Biochemist: Which surface does this minibinder cover on its target, an archaeal hemerythrin-like domain-containing protein?

Target: MVTINELMIQEHIKLLRLLSEIGEKQQTDFFITKTLLNKFREAVQRHFFQEETIIFERVIKVRGKKDLIRLIKEHKEINELIDKIEKDIDFNLSPKIDNLKIVFINHSRFETETFYPRLDKELNNKIKIRLS

Starting binder: DEDDDEETEEEVLALLLEYSANYPPSVVRMYRRFKRLFDEIEDDIDDDEDIALFIIRVLRVFEGEE

Modelled complex:
């Protein structure tokens, strides 16, 4: 059976590939870098909106409320980093793509290694108690 | 040792509300288009397994829209 974590891992893989492509292109062409950044912005904002409106809102009572606060604030931080990078590109300054990558990778790892596995386990454990 | 569930829940909800205004209109329109269906499915859910299945079904709908 597919889990929430497995679906979110697939989303994170797509986003990480976009970030890797931005990192590879950032030294060669600001226009290409800005285009890829906008593609990443749209994809990551859709991903964050799906998490916040489909998952986070519905699992507040399952537990992990402090983890939810952390994740939502990290979404804001990532959006702010994207805005700063776009502004730097617009002013012909060197964008800090590596910092965005580090922050997103740490965020993605916490979700896929800790938050979603724990959520999947807690939801599955409640089913086992009911059926036993 | 401490009980912070109600205050922390209010903080989560306040953060979610604050950030909902910052998303692209295309994402918001997609969610609103399917929201009635998702709300009807959610209303039939009585336990956490059904919540997980709901989440998985909705996420797959959005995956198919890509």
């Amino acid at each position: 059976m597919v889990t929430i974590n497995e679906l979110m891992i697939q989303e994170h893989i797509k986003l990480l590939r976009l970030l890797s492509e931005i990192g590879e292109k950032q030294q060669t062409d600001f226009f290409i870098t800005k285009t890829l950044l906008n593609k990443f912005r749209e994809a990551v904002q859709r991903h964050f909106f799906q998490e916040e409106t489909i998952i986070f809102e519905r699992v507040i009572k399952v537990r992990g409320k402090k983890d939810l606060i952390r994740l939502i604030k990290e979404h804001k931080e990532i959006n702010e980093l994207i805005d700063k990078i776009e502004k730097d590109i617009d002013f012909n300054l060197s964008p800090k793509i590596d910092n965005l990558k580090i922050v997103f990778i740490n965020h993605s790892r916490f979700e896929t290694e800790t938050f979603y596995p724990r959520l999947d386990k807690e939801l599955n454990n409640k089913i086992k108690i009911r059926l036993s | 040792d401490e009980d912070d569930d109600e205050e922390t829940e209010e903080e989560v909800l306040a953060l979610l509300l604050e950030y909902s205004a910052n998303y692209p209109p295309s994402v918001v329109r997609m969610y609103r288009r399917f929201k009635r269906l998702f709300d009807e499915i959610e209303d039939d859910i009585d336990d956490d397994e059904d919540i997980a299945l709901f989440i998985i079904r909705v996420l797959r709908v959005f995956e198919g829209e890509e």

Structural biologist: A largely helical face, mixing exposed hydrophobic side chains with charged ones. The binder's first helix lies along target I60, I69 and I72, its second meets F49, and its third covers I4, L7 and I54. All structures and changes in binding here are computed predictions, not measurements.

Biochemist: The starting binder is our template, the design each step is compared with. What do V12E and L15I do in its first helix?

Structural biologist: V12 nestles among target I60, K65, L68 and I69, while L15 touches I69 and I72. The pair is predicted to be harmful, leaving no reliable pose. Burying a charge at position 12 is a plausible cause, though L15I may contribute.

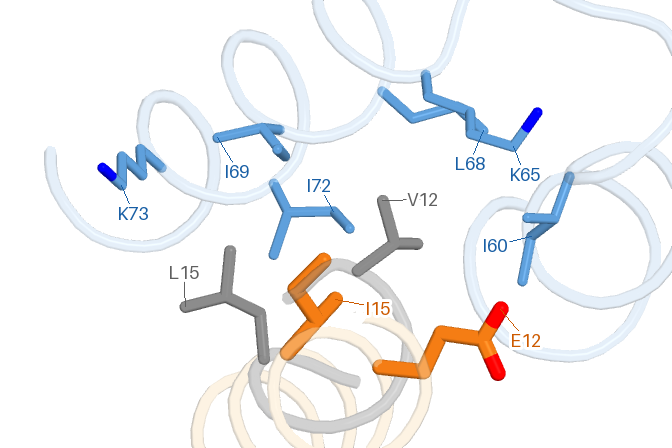
V12E and L15I overlaid on the earlier pose near target I60, L68, I69 and I72, with old side chains gray, new ones orange and target residues blue. In every panel, a dashed line is a polar contact in that particular model; the discussion ignores those that don't recur across predictions.

Biochemist: And L13W with Y19I?

Structural biologist: L13 touches target I60, and Y19 lies against I72 and K76. This variant is a better predicted binder and becomes the template. W13 spans target E57 and I60, I19 meets E52 and K76, and binder E9 and E18 gain salt bridges to K61 and K76. The broader ring and those charge pairs may both help.

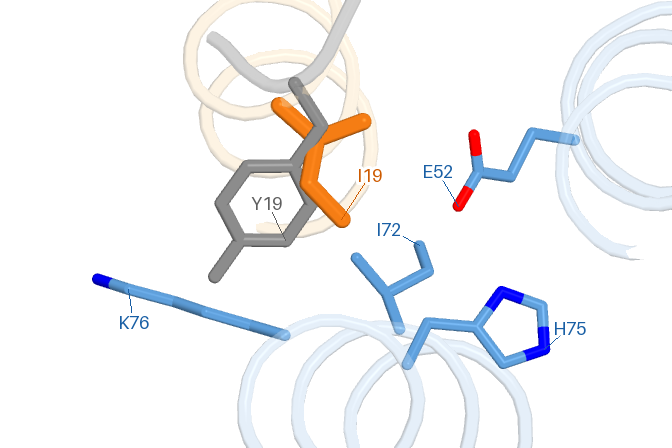
Y19I beside target E52, I72, H75 and K76.

Biochemist: What about E9R and F62Y?

Structural biologist: E9 pairs with target K61 near K65; F62, in the third helix, rests against F49 and Q50. The step is predicted to be very harmful, and the binder's placement becomes uncertain. Arginine could repel those lysines, or the added hydroxyl could fit badly.

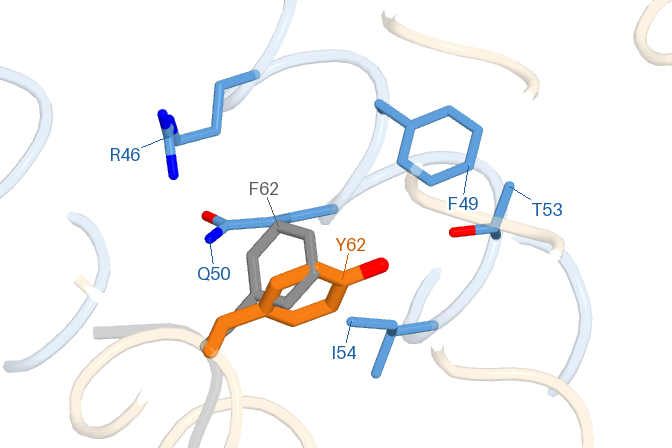
F62Y near target R46, F49, Q50 and I54.

Biochemist: How do M30Y and I56T fare?

Structural biologist: M30, in the second helix, touches target R46 and F49; I56 touches V2, T3 and L7. They are predicted to be harmless, without a gain, so the template stays. Y30 keeps R46 and T56 meets I4 and L7, suggesting some latitude at both positions.

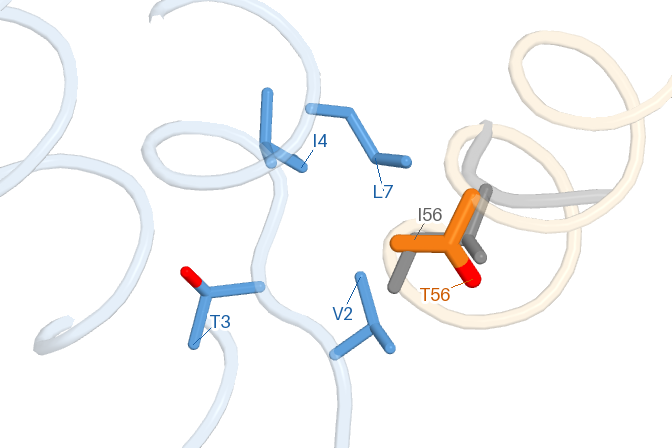
I56T near target V2, T3, I4 and L7.

Biochemist: Suppose two charges are reversed, with E11R and E18R?

Structural biologist: Binder E11 lies against target I69, and E18 pairs with K76. The result is a poorer predicted binder with no dependable pose. Target K73 and K76 probably make this edge unwelcoming to positive charge.

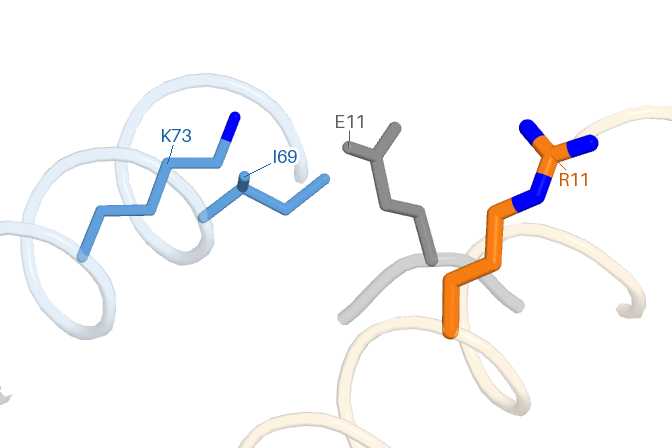
E11R beside target I69 and K73.

Biochemist: And L16Q with D50S?

Structural biologist: L16 sits among target E52, E57 and I72, whereas D50 only grazes I127 and R130. Together they are predicted to be very harmful, and no convincing complex emerges. I suspect the polar amide at the more enclosed position 16, but the mutations are not separated.

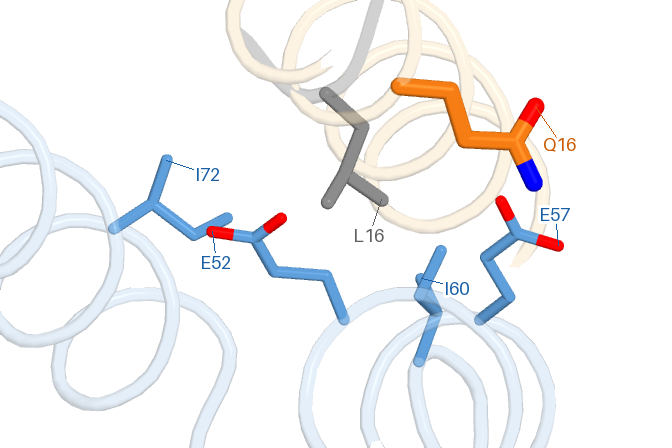
L16Q overlaid on the earlier pose near target E52, E57, I60 and I72.

Biochemist: What comes of V27W, F34H and R60N?

Structural biologist: V27 touches target F49, F34 has no stable partner, and R60 brushes V2. This gives a poorer predicted binder. W27 reaches target R46 and F49, H34 remains unengaged, and N60 skims L7. Binder M30 loses R46, so the tryptophan may crowd its neighbor.

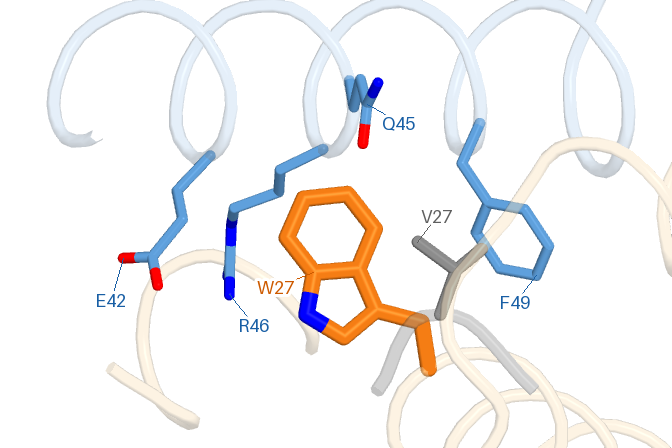
V27W near target Q45, R46 and F49.

Biochemist: How about D5L and E9Y?

Structural biologist: D5 hardly reaches target K65, while E9 contacts I60, K61 and K65. The variant is a much poorer predicted binder, without a trustworthy pose. Both mutations remove negative charge near lysines. As with E9R, losing the K61 salt bridge is a suspect, though neither step isolates it.

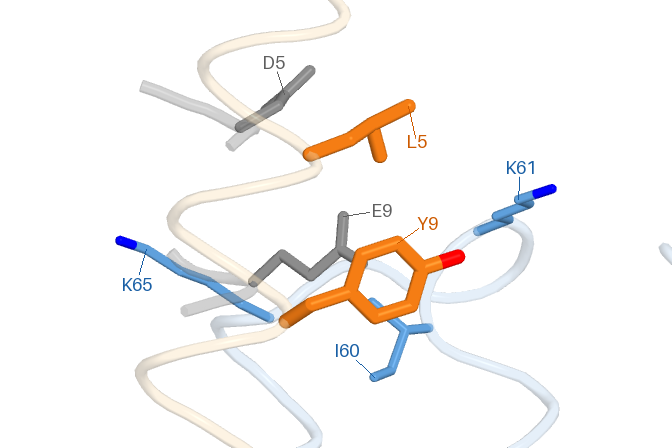
E9Y and D5L near target I60, K61 and K65.

Biochemist: And the conservative pair F34Y and D47E?

Structural biologist: F34 has no stable partner, and D47, in a loop, pairs with target R130. Predicted binding is essentially unchanged, so neither is kept. Neither new residue holds a contact, suggesting that this salt bridge is dispensable.

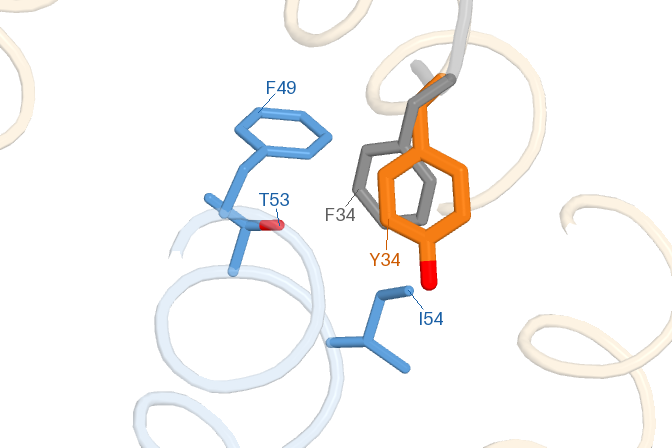
F34Y near target F49, T53 and I54.

Biochemist: What do two arginines do, I19R and E63R?

Structural biologist: I19 touches target E52 and K76; E63, in the third helix, just brushes L7. The pair is predicted to be helpful and joins the template. R19 forms a salt bridge with target E52 and leans on I72. R63 pairs with target E11 and hydrogen-bonds to Q10 and the L7 backbone. Each arginine finds an acidic partner, which likely explains the gain.

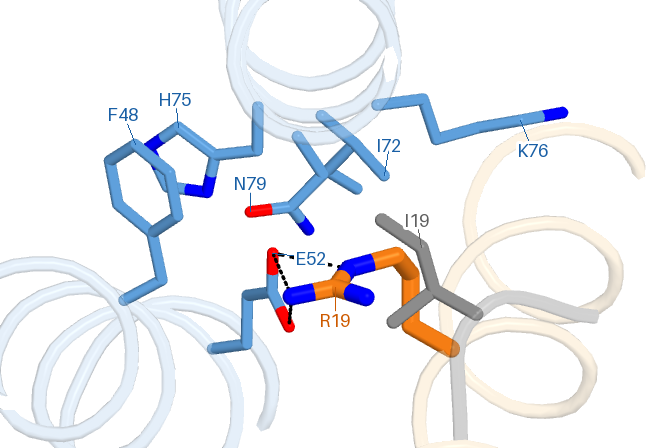
I19R near target E52, I72, H75 and K76.

Biochemist: And V27L, Y31K and D50T?

Structural biologist: V27 touches target R46 and F49, Y31 touches F49, and D50 grazes R130. A better predicted binder results, and all three carry forward. L27 keeps F49, T50 has no lasting contact, and K31 lies along F49 and T53 while pairing with E57. Lysine may suit this spot by offering both a hydrocarbon stem and a charged tip.

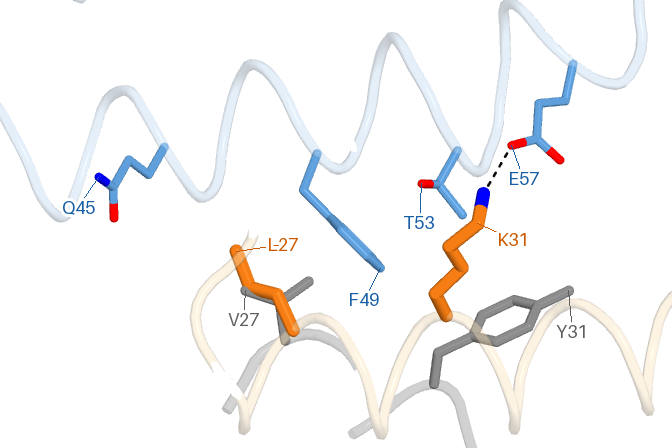
Y31K and V27L, with the old binder overlaid on the new pose, near target F49, T53 and E57.

Biochemist: What happens with V12F and Y23F?

Structural biologist: V12 occupies the patch around target I60, L68 and I69. Y23, in a loop, touches F49 and hydrogen-bonds to E52 and T53. The step is predicted to be harmful. F12 reaches further, to F56 and I72, but binder L15 and L16 lose those contacts and K31 loses its salt bridge. F23 meets F48 and F49 without hydrogen bonding. Crowding or the missing hydroxyl could be responsible.

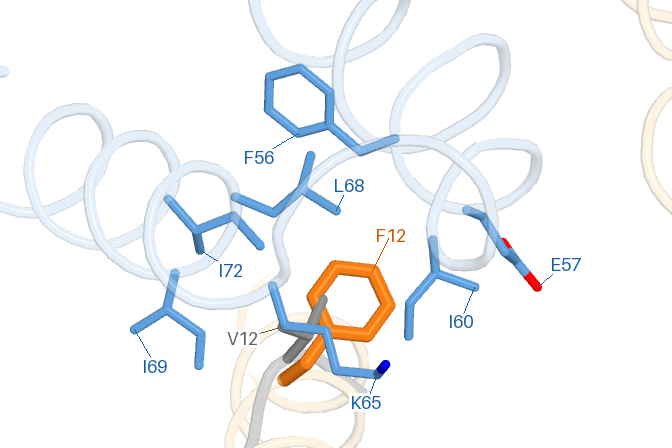
V12F among target F56, I60, L68, I69 and I72.

Biochemist: And D4W with I51L?

Structural biologist: D4, near the binder's N-terminus, has no regular partner, and I51 skims target R58. These are predicted to be helpful, giving a new template. W4 rests against target K66, L51 lightly touches R58, V62 and L123, and binder E49 gains a backbone hydrogen bond to L123. Small additions at the interface's edges may add up.

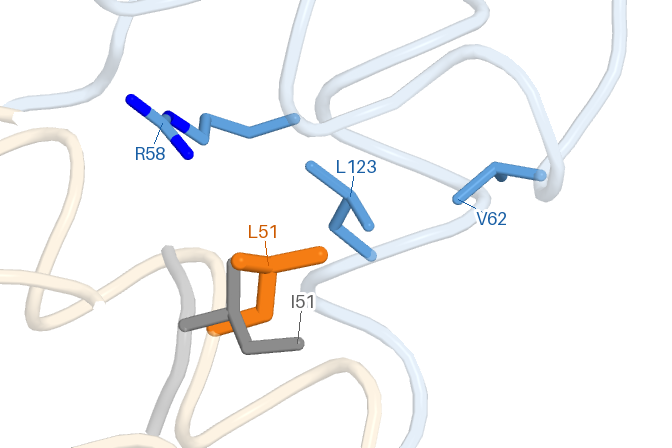
I51L near target R58, V62 and L123.

Biochemist: What about M30I, I55L and R63N?

Structural biologist: M30 touches target F49, binder I55 touches I4 and R58, and R63 engages L7, Q10, E11 and Q50. The outcome is a poorer predicted binder. I30 and L55 keep their partners, with L55 adding I54, but N63 makes only a hydrogen bond to Q50. Losing arginine's reach and charge seems the likeliest cost.

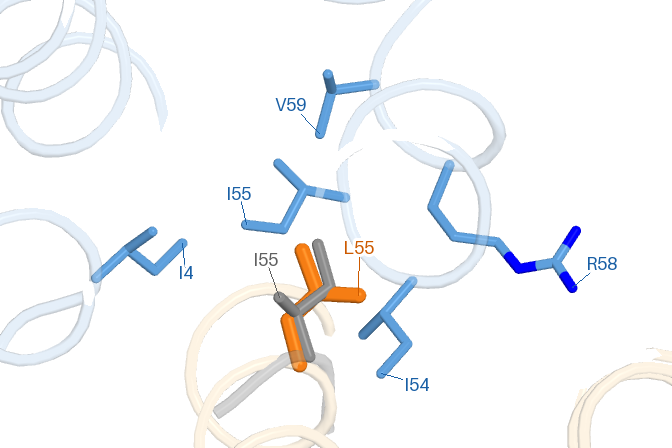
I55L near target I4, I54 and R58.

Biochemist: And Y23Q with L53W?

Structural biologist: Y23 holds target F49, E52 and T53, while L53 brushes M1. They are predicted to be harmful. Q23 only grazes F49 and E52, and W53 finds no steady partner. Glutamine apparently cannot replace tyrosine's combination of ring and hydroxyl.

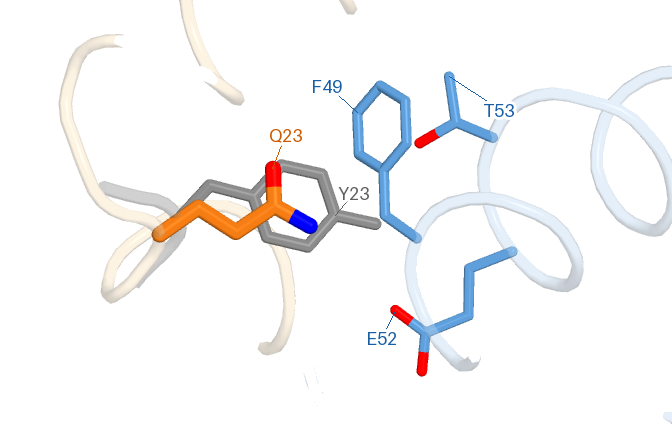
Y23Q beside target F49, E52 and T53.

Biochemist: How do E7L and D48P do?

Structural biologist: E7 has no consistent contact, and D48, at the start of the third helix, touches target L123. This is a poorer predicted binder. Binder L7 makes a backbone hydrogen bond to target K65, and P48 touches L123 and K126. However, binder T8 and E11 lose contacts and E9 loses its salt bridge, suggesting that the first helix shifts unfavorably.

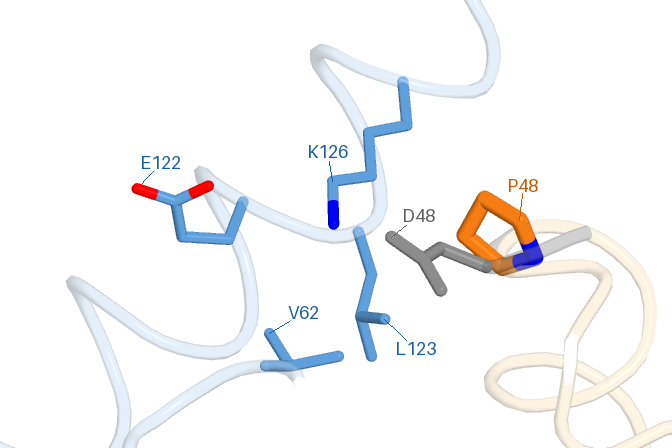
D48P near target L123 and K126.

Biochemist: And E11D with F34I?

Structural biologist: In this template, binder E11 touches target I69 and pairs with K73, while F34 meets F49 and I54. The pair is predicted to be harmless but no improvement, and is not kept. D11 retains I69 without the salt bridge, and I34 adds T53. Both positions seem to tolerate similar chemistry, although a loss and gain could cancel.

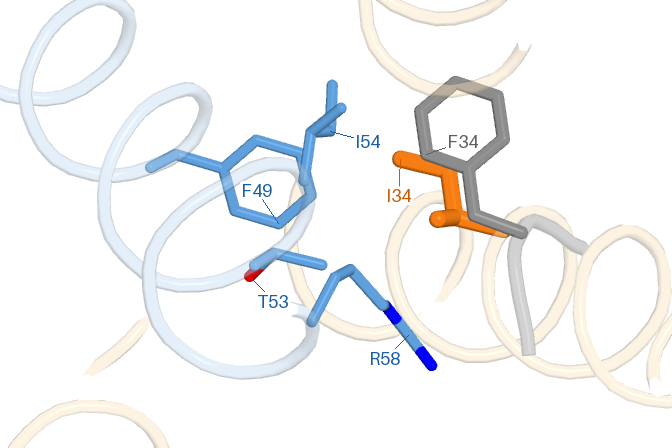
F34I near target F49, T53 and I54.

Biochemist: What about Y23H, F38W and I56Y?

Structural biologist: Y23 bonds to target E52 and T53 beside F49, F38 touches R58, and I56 covers V2, T3 and I4. The combination is predicted to be very harmful. H23 keeps only F49, W38 stays against R58, and Y56 shifts to V2 and L7. Binder E49 also loses its backbone bond. Lost hydrogen bonds and added bulk may share the blame.

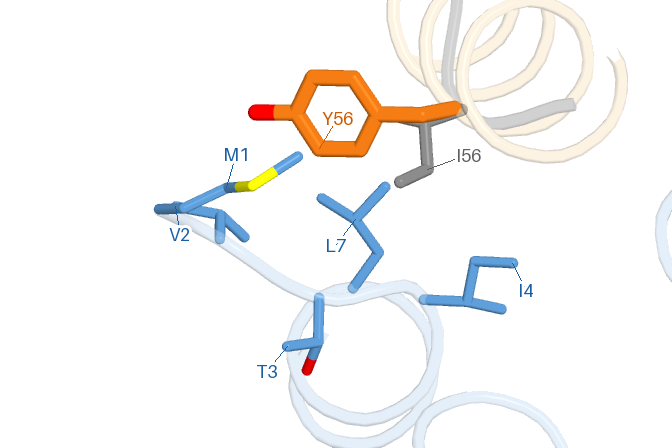
I56Y near target V2, T3, I4 and L7.

Biochemist: Which design comes out best overall?

Structural biologist: The template carrying D4W, L13W, Y19R, V27L, Y31K, D50T, I51L and E63R. It is a far better predicted binder than the start, with a confidently modelled interface.

Final binder: DEDWDEETEEEVWALLLERSANYPPSLVRMKRRFKRLFDEIEDDIDDDETLALFIIRVLRVFRGEE

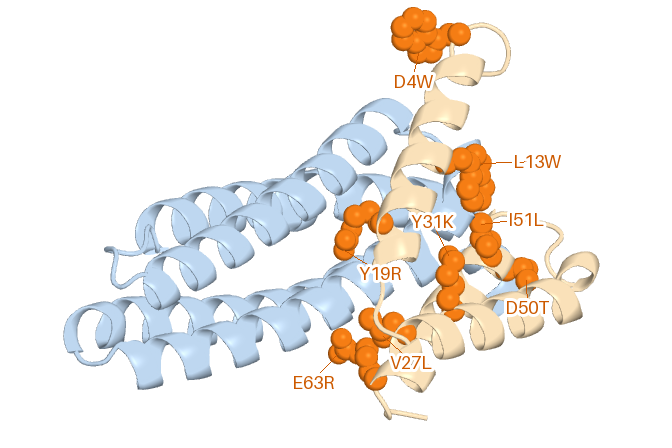
The final complex, with the target pale blue, the binder pale orange and side chains that differ from the start as orange spheres.

Biochemist: So what does this target want from a binder?

Structural biologist: Mutations came in groups, so individual roles are inferred. The predictions favor a hydrophobic core: binder V12, W13, L15 and L16 along target I60, I69 and I72; L27, M30 and F34 around F49; and I55, L59 and F62 across I4, L7 and I54. They favor tyrosine at binder position 23, with its ring against F49 and its hydroxyl near E52 and T53.

Around that core they favor matched charges: acids at binder positions 9, 11 and 18 facing target K61, K73 and K76, and R19, K31 and R63 facing target E52, E57 and E11. They weigh against removing the acids that face those lysines, putting polar groups at binder positions 12 or 16, and forcing large rings into 12, 27 or 56.